# Side-chain replacements in a minibinder for a thioredoxin domain

How can a small protein grip a surface where greasy patches lie among charged side chains? This site on a thioredoxin domain-containing protein from Pseudomonadota mixes tryptophan, proline and valine with arginine, lysine and glutamate. A binder must cover the nonpolar groups while compensating any polar group it strips of water.

Target sequence: MLKHIILMLVLLSPLTEAAETSTTSAPLYTATFPGLDGQPVSLSQLRGKVAVVNFWATWCPPCRKEMPDLVAAYAKYHDRGVAFVGIAVEDDAERVQEFARAYKVEYPLATGKAEGIALLQALGNSVAGLPYTLVLDTQGNIVDRKRGPISPDRLEGALQEAMVAPAADSK

Starting binder, 70 residues: MIRLEDFTRERLEERLRLVREGDEGVIAIVLALRGAEKILMNDPIYENPENRRRMREAAIRIVKEVLAAQ

Here is the predicted structure of the unmutated complex.
């Protein structure tokens, strides 16, 4: 998919990294979205936890292709204290719920088209491309952020890094 | 309601580059903001490579039209 002048696009990665390093997780922890049952999903509940935050949509084909991998990661890590949340960038909660049942998504899902796009852009995804996945450690540091599908190996590596404990410089 | 016209010129130019490269997630958001969610949700339609090519071409045209209107 990358052009092979694509080395030049890889060399543009510093721009992406610079945007990533200039972006804080603060907007994430103050956000609240409607849940699928109408009850609010407050992302402040992720504070203090290793967390996976996934921005997606039912109409997003690469999002659907990666969803089984996210479901598998949740099954592997949720009993170890890792929180998952999916933010569907759409307002049709019934459609999202139907999709969640079909894909066996068991972690919290929320909806919000305008608010979801605004948040993912505030978190460093200026083009609002989906899917968009963040991995956070217990101190709220963004360990990884990925626009486009995240591979199981990359997600595993980011989770292992996040779980090692960030600022263990205690002495 | 969020529309493509609500994005800055710089963000639209980056989108144009990405849709030209075939970035599926950016193509999808461009088409969805123009009301094409149902087509994107239809797996038989989307999994046909010729339809994916046409969707990319449509996304390119859409972003170029929005840029030209600014």
């Amino acid at each position: 998919m990358l052009k092979h002048i694509i080395l030049m696009l890889v060399l543009l990665s510093p721009l992406t990294e610079a945007a990533e390093t200039s972006t804080t997780s603060a907007p994430l922890y103050t956000a609240t979205f409607p849940g699928l049952d109408g009850q609010p999903v407050s992302l402040s509940q992720l504070r203090g936890k290793v967390a996976v935050v996934n921005f997606w949509a039912t109409w997003c084909p690469p999002c659907r292709k990666e969803m089984p991998d996210l479901v598998a990661a949740y099954a592997k890590y949720h009993d170890r204290g890792v929180a998952f949340v999916g933010i569907a960038v759409e307002d049709d909660a019934e459609r999202v719920q139907e999709f969640a049942r079909a894909y066996k998504v068991e972690y919290p899902l929320a909806t919000g088209k305008a608010e979801g796009i605004a948040l993912l852009q505030a978190l460093g995804n200026s083009v609002a491309g989906l899917p968009y996945t963040l991995v956070l450690d217990t101190q709220g540091n963004i360990v990884d952020r990925k626009r486009g599908p995240i591979s199981p190996d990359r997600l595993e590596g980011a989770l292992q890094e996040a779980m090692v404990a960030p600022a263990a410089d205690s002495k | 309601m969020i529309r493509l016209e609500d994005f800055t010129r710089e963000r639209l130019e980056e989108r144009l580059r990405l849709v030209r490269e075939g970035d599926e997630g950016v193509i999808a958001i461009v088409l969805a903001l123009r009301g094409a969610e149902k087509i994107l949700m239809n797996d038989p339609i989307y999994e046909n490579p010729e339809n994916r090519r046409r969707m990319r071409e449509a996304a390119i045209r859409i972003v170029k039209e929005v840029l030209a209107a600014q």

Every structure and binding verdict here comes from computation, not experiment. Each mutant is made from the incumbent, the best design so far, and compared with it.

## Mutant 1: E24G

What happens when Glu24, in the binder's second helix, becomes glycine?

Prediction: Affinity decreases sharply. Glu24 rests against target Pro62, which glycine only grazes. Binder Tyr46 picks up a Pro62 contact, but binder Asp43 loses its salt bridge to target Arg64. Removing the side chain probably costs packing, and glycine may also loosen the helix.

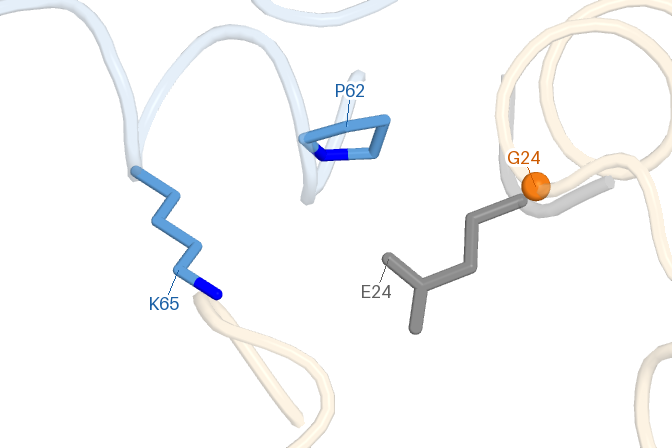
E24G beside target Pro62 and Lys65, with the old side chain gray, the new one orange and target residues blue. These views use one predicted model apiece and draw its polar contacts as dashes; the description keeps to bonds found in a majority of the models.

## Mutant 2: D23E and M41Q

How does the binder fare with D23E in a loop and M41Q in its third helix?

Prediction: It is expected to bind far more weakly. In the incumbent, Asp23 forms a salt bridge with target Arg147, and Met41 lies against target Thr58, Trp59 and Arg95. The mutant has no reliable modelled placement, so neither the longer acid nor the polar amide can be singled out.

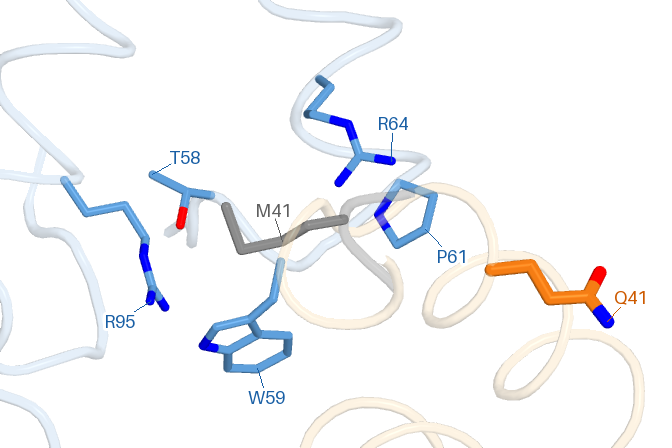
M41Q, overlaid on the earlier design's pose, near target Thr58, Trp59 and Arg95.

## Mutant 3: M41R

What does arginine do in place of binder Met41?

Prediction: Affinity increases. Arg41 keeps methionine's packing on target Thr58, Trp59 and Arg95, and adds a hydrogen bond to Thr58 and a salt bridge to target Glu90. Its hydrocarbon stem appears to stand in for methionine while its charged tip finds partners, outweighing the like charge of nearby Arg95. M41R joins the incumbent.

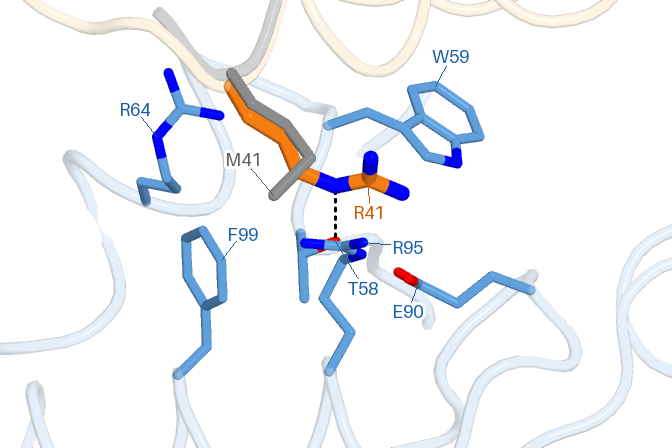
M41R among target Thr58, Trp59, Glu90 and Arg95.

## Mutant 4: R11P

What follows from putting proline at position 11, in the binder's first helix?

Prediction: Modelled affinity drops steeply. Arg11 leans on target Ser126, whereas the proline mutant finds no dependable binding position. Proline lacks the backbone NH used in helical hydrogen bonding, so it may distort this helix.

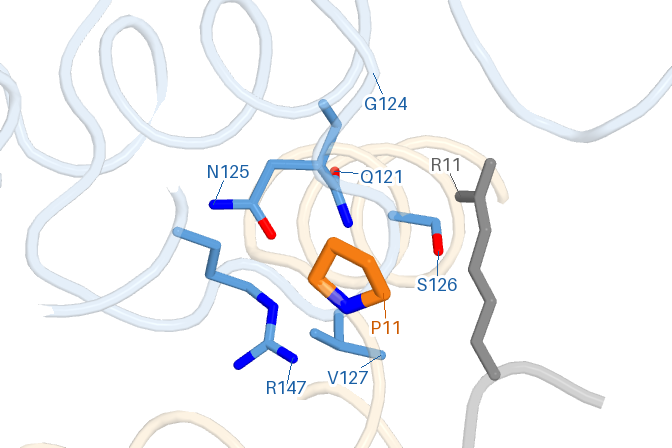
R11P, overlaid on the earlier design's pose, near target Ser126 and Val127.

## Mutant 5: L18V

How does shortening Leu18 to valine affect the binder?

Prediction: The mutant is predicted to bind much more weakly. Leu18, also in the first helix, makes a nonpolar contact with target Val127. With valine, the arrangement of the complex is uncertain. A shorter side chain that branches next to the backbone may reach less well and suit the helix less.

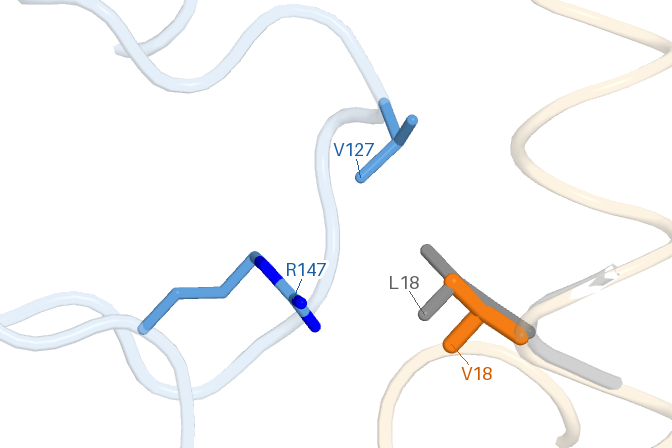
L18V, overlaid on the earlier design's pose, near target Val127 and Arg147.

## Mutant 6: F7L and R41F

What is the effect of combining F7L, in a binder loop, with R41F?

Prediction: Computed affinity decreases greatly. Phe7 touches target Gln121, but Leu7 has no lasting partner. Phe41 still packs on target Thr58, Trp59 and Arg95, yet cannot make arginine's hydrogen bond or salt bridge. Binder Arg15 gains a hydrogen bond to the backbone of target Ser126, while binder Arg11 leaves that residue. Either replacement could contribute.

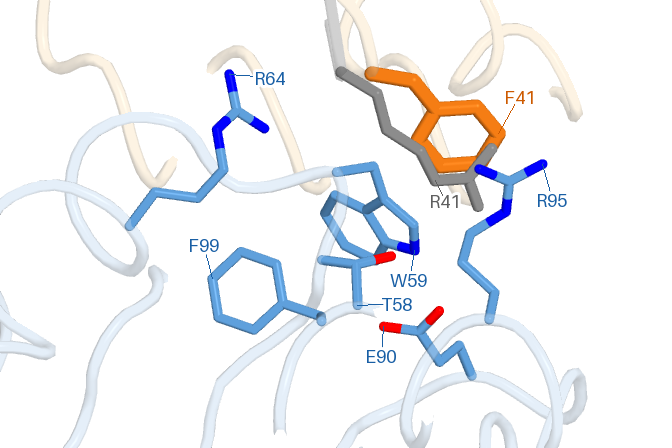
R41F among target Thr58, Trp59, Glu90 and Arg95.

## Mutant 7: E24I

How does nonpolar isoleucine compare with binder Glu24?

Prediction: Far weaker binding is expected. In this incumbent, Glu24 both packs on target Pro62 and pairs with target Lys65. The isoleucine mutant cannot be placed with confidence, which suggests that a greasy side chain is not enough here.

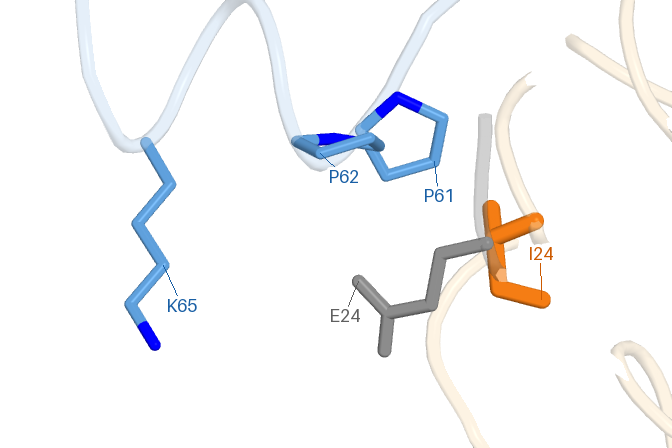
E24I near target Pro61, Pro62 and Lys65.

## Mutant 8: E24Q

What if binder Glu24 becomes glutamine, similar in shape but neutral?

Prediction: Affinity decreases by a wide margin. Gln24 still meets target Pro62, but the salt bridge to target Lys65 disappears, and binder Leu40 slips off target Pro61. Glycine, isoleucine and glutamine all lack glutamate's charge, so that charge probably matters.

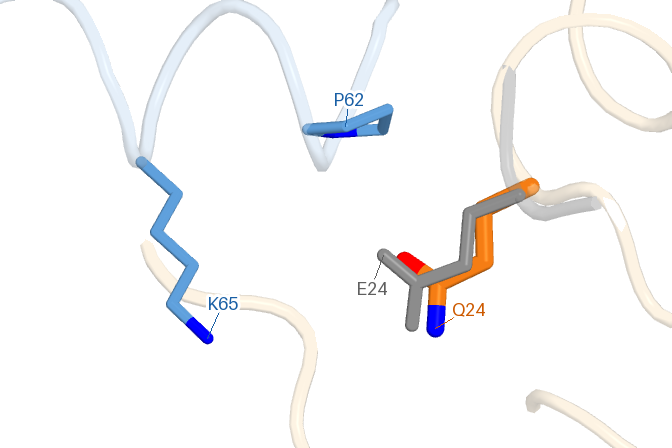
E24Q beside target Pro62 and Lys65.

## Mutant 9: D23A and A32Y

What comes of pairing D23A with A32Y in the binder's second helix?

Prediction: The pair is predicted to bind much more weakly. Ala23 gives up the salt bridge to target Arg147 and holds no stable contact. Tyr32 keeps alanine's contact with target Trp59 and also reaches target Lys113. Elsewhere, binder Phe7 parts from target Gln121, and binder Glu24 from target Lys65. Lost charge pairing and added bulk are both plausible causes.

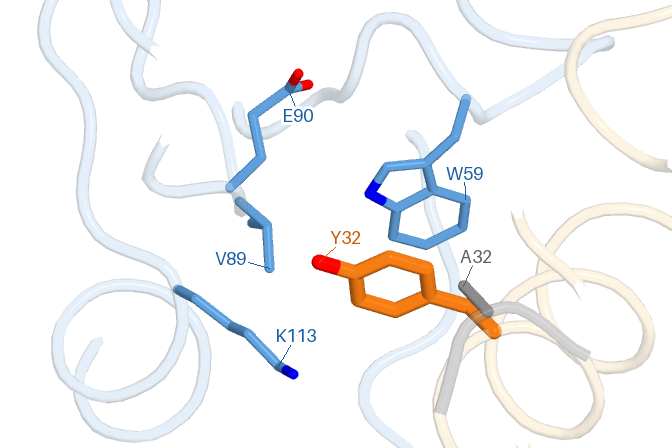
A32Y near target Trp59, Glu90 and Lys113.

## Mutant 10: L18F

How does the binder respond to phenylalanine in place of Leu18?

Prediction: A large decrease in affinity is computed. Leucine sits against target Val127, but the aromatic mutant has no trustworthy modelled fit. Since smaller valine also fares poorly, this position seems to need leucine's size and shape.

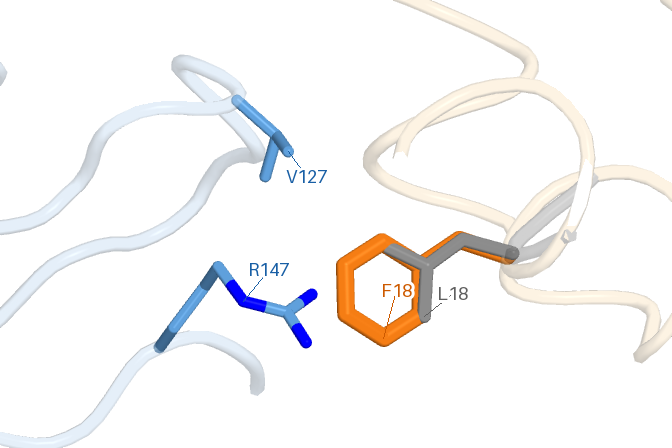
L18F, overlaid on the earlier design's pose, near target Val127 and Arg147.

## Mutant 11: L40I

What happens when Leu40, in the binder's third helix, becomes its isomer isoleucine?

Prediction: Modelled binding is far weaker. Leu40 packs on target Trp59 and Pro61, and a backbone hydrogen bond links it to target Arg64. The mutant's placement is unresolved. Moving the branch toward the backbone may disturb the local fit, though no new contacts are available to show this.

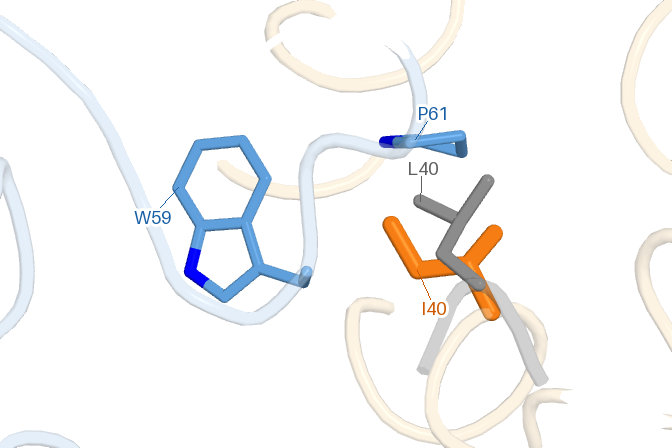
L40I beside target Trp59 and Pro61.

## Mutant 12: R11Q and D43E

What results from R11Q together with D43E in the binder's fourth helix?

Prediction: The mutant is predicted to bind more tightly. Gln11 packs on target Ser126 as arginine does, and Glu43 preserves the salt bridge to target Arg64. These unchanged partners do not explain the gain, and neither replacement is tested alone. Both enter the incumbent.

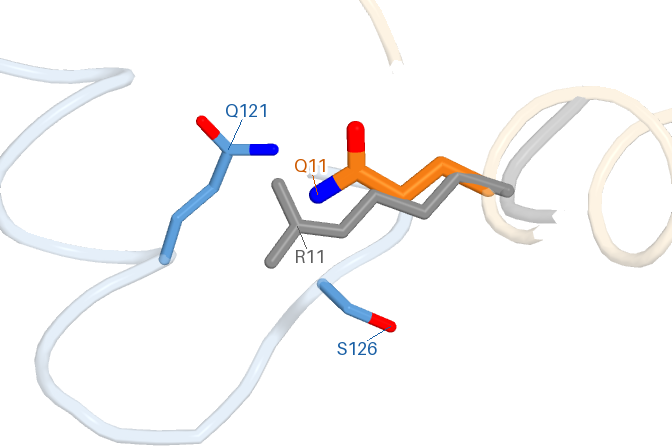
R11Q near target Gln121 and Ser126.

## Mutant 13: E37P

What does proline do in place of Glu37, in the binder's third helix?

Prediction: Affinity decreases. Pro37 retains the contact with target Trp59 but forfeits the salt bridge to target Lys113. Binder Gln11 gains a hydrogen bond to the backbone of target Ser126, and binder Arg41 reaches target Phe99. These apparently fail to offset the lost charge pair or proline's backbone constraint.

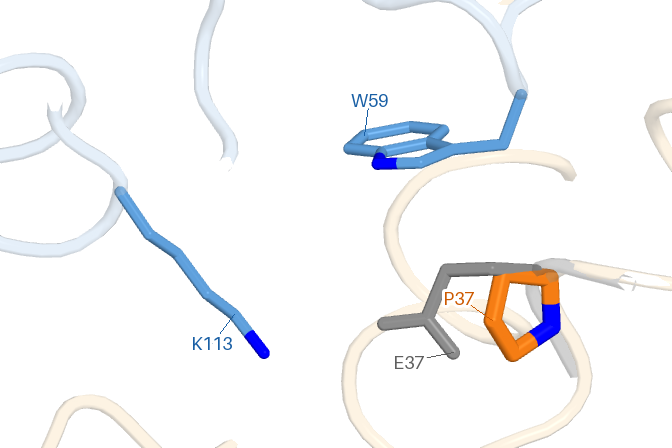
E37P beside target Trp59 and Lys113.

## Mutant 14: L33M

How does methionine compare with Leu33 in the binder's second helix?

Prediction: Affinity is essentially unchanged. Leu33 only brushes target Lys113 and Ile117, and Met33 brushes just Ile117. Binder Phe7 shifts from target Gln121 to Ala128, and binder Gln11 hydrogen-bonds to the backbone of target Ser126. Position 33 seems too peripheral for this modest replacement to matter, and the incumbent keeps leucine.

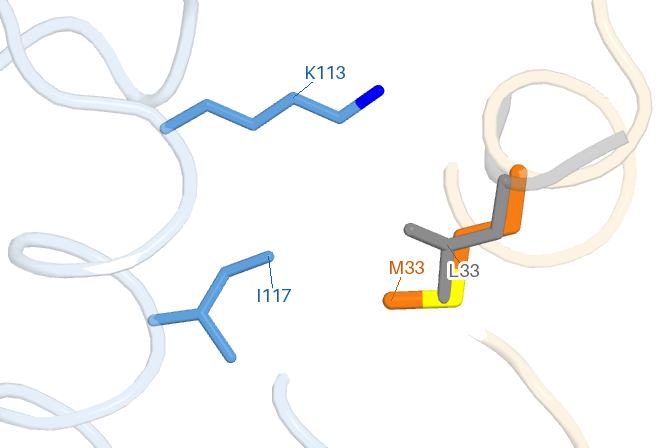
L33M near target Lys113 and Ile117.

## Mutant 15: L40I and R41K

What is the effect of making L40I and R41K side by side in the binder?

Prediction: Expected affinity decreases sharply. Ile40 here keeps leucine's packing on target Trp59 and the backbone hydrogen bond to target Arg64. Lys41 lies against Trp59 and target Arg95 but, despite its positive charge, loses target Thr58 and Glu90. Binder Ala32 gains a backbone hydrogen bond with target Lys113. L40I alone is already damaging in an earlier incumbent, so lysine's share is unclear.

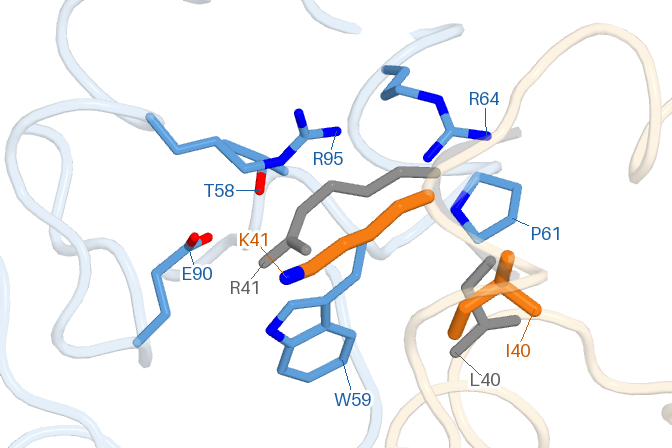
R41K and L40I near target Thr58, Trp59, Pro61, Glu90 and Arg95.

## Mutant 16: F7L

What does F7L do to the binder on its own?

Prediction: Computed binding is weaker. Leucine lets go of target Gln121 and settles on nothing else. Binder Ile2 also loses target Ile117, and binder Gln11 no longer packs on target Ser126. The aromatic ring may help seat this whole end of the binder.

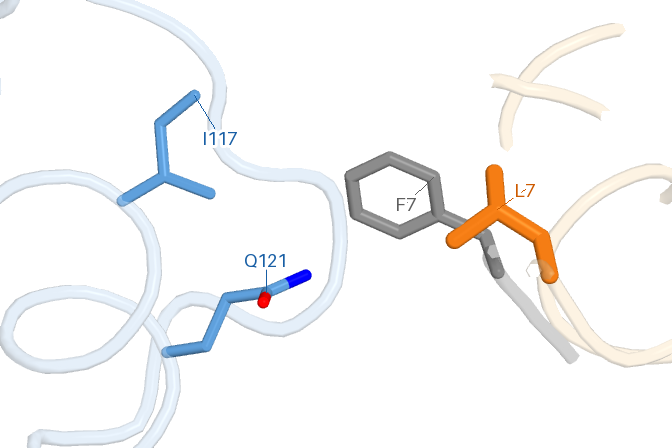
F7L near target Ile117 and Gln121.

## Mutant 17: R15M

What happens when Arg15, in the binder's first helix, becomes methionine?

Prediction: Affinity increases. Met15 keeps the packing on target Val127 while giving up arginine's hydrogen bond to that residue's backbone. Binder Phe7 moves from target Gln121 onto Val127 and Ala128, and binder Gln11 hydrogen-bonds to the backbone of target Ser126. An uncharged, flexible side chain may let nonpolar groups gather around Val127. R15M is carried forward.

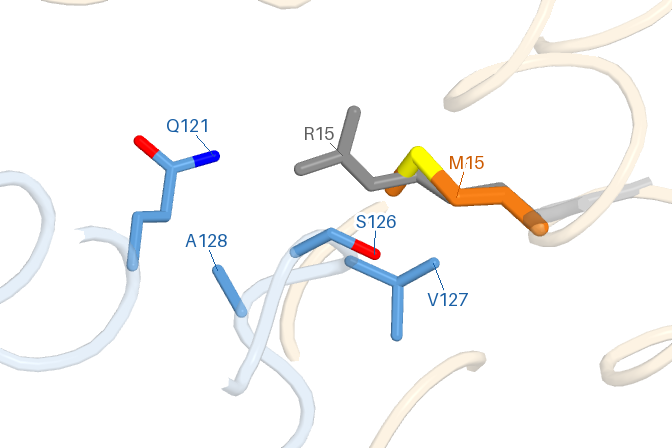
R15M near target Ser126, Val127 and Ala128.

## The resulting design

The best design overall carries R11Q, R15M, M41R and D43E. It is predicted to bind far more tightly than the starting binder, and its interface is modelled with confidence.

Final sequence: MIRLEDFTREQLEEMLRLVREGDEGVIAIVLALRGAEKILRNEPIYENPENRRRMREAAIRIVKEVLAAQ

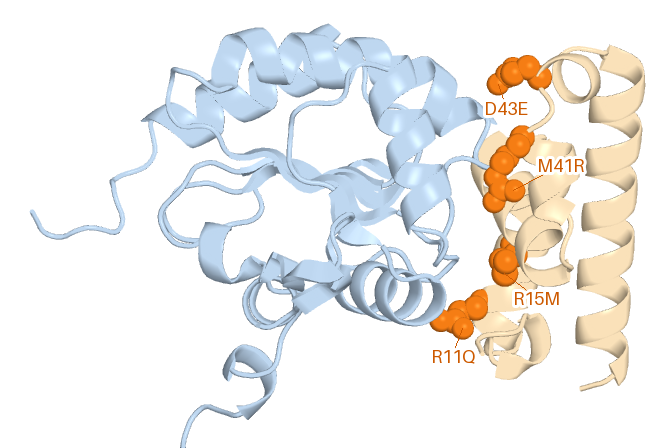
The whole final complex, with the target pale blue, the binder pale orange and side chains that differ from the start as orange spheres.

## What this target wants from a binder

The predictions favor close packing around target Trp59, supplied by binder Ala28, Ile29, Ala32, Glu37, Leu40 and Arg41. Leucine is preferred to isoleucine at position 40. Arginine is the best residue tried at 41, where it combines packing with polar bonds to target Thr58 and Glu90.

Around target Val127, they favor nonpolar binder side chains of particular shapes: phenylalanine at 7, methionine at 15 and leucine at 18. Binder Gln11 fits beside target Ser126, although its benefit cannot be separated from that of Glu43.

They also favor acids facing the target's positive charges. Binder Asp23 pairs with target Arg147, binder Glu37 with target Lys113, and binder Glu43 with target Arg64, while binder Glu24 lies near target Lys65 and pairs with it in some models. The evidence is clearest for Glu24, since Asp23 is only replaced alongside other changes.

The models argue against removing these acids, putting proline at binder position 11 or 37, and resizing Leu18. Even conservative replacements can carry a large predicted cost at this site.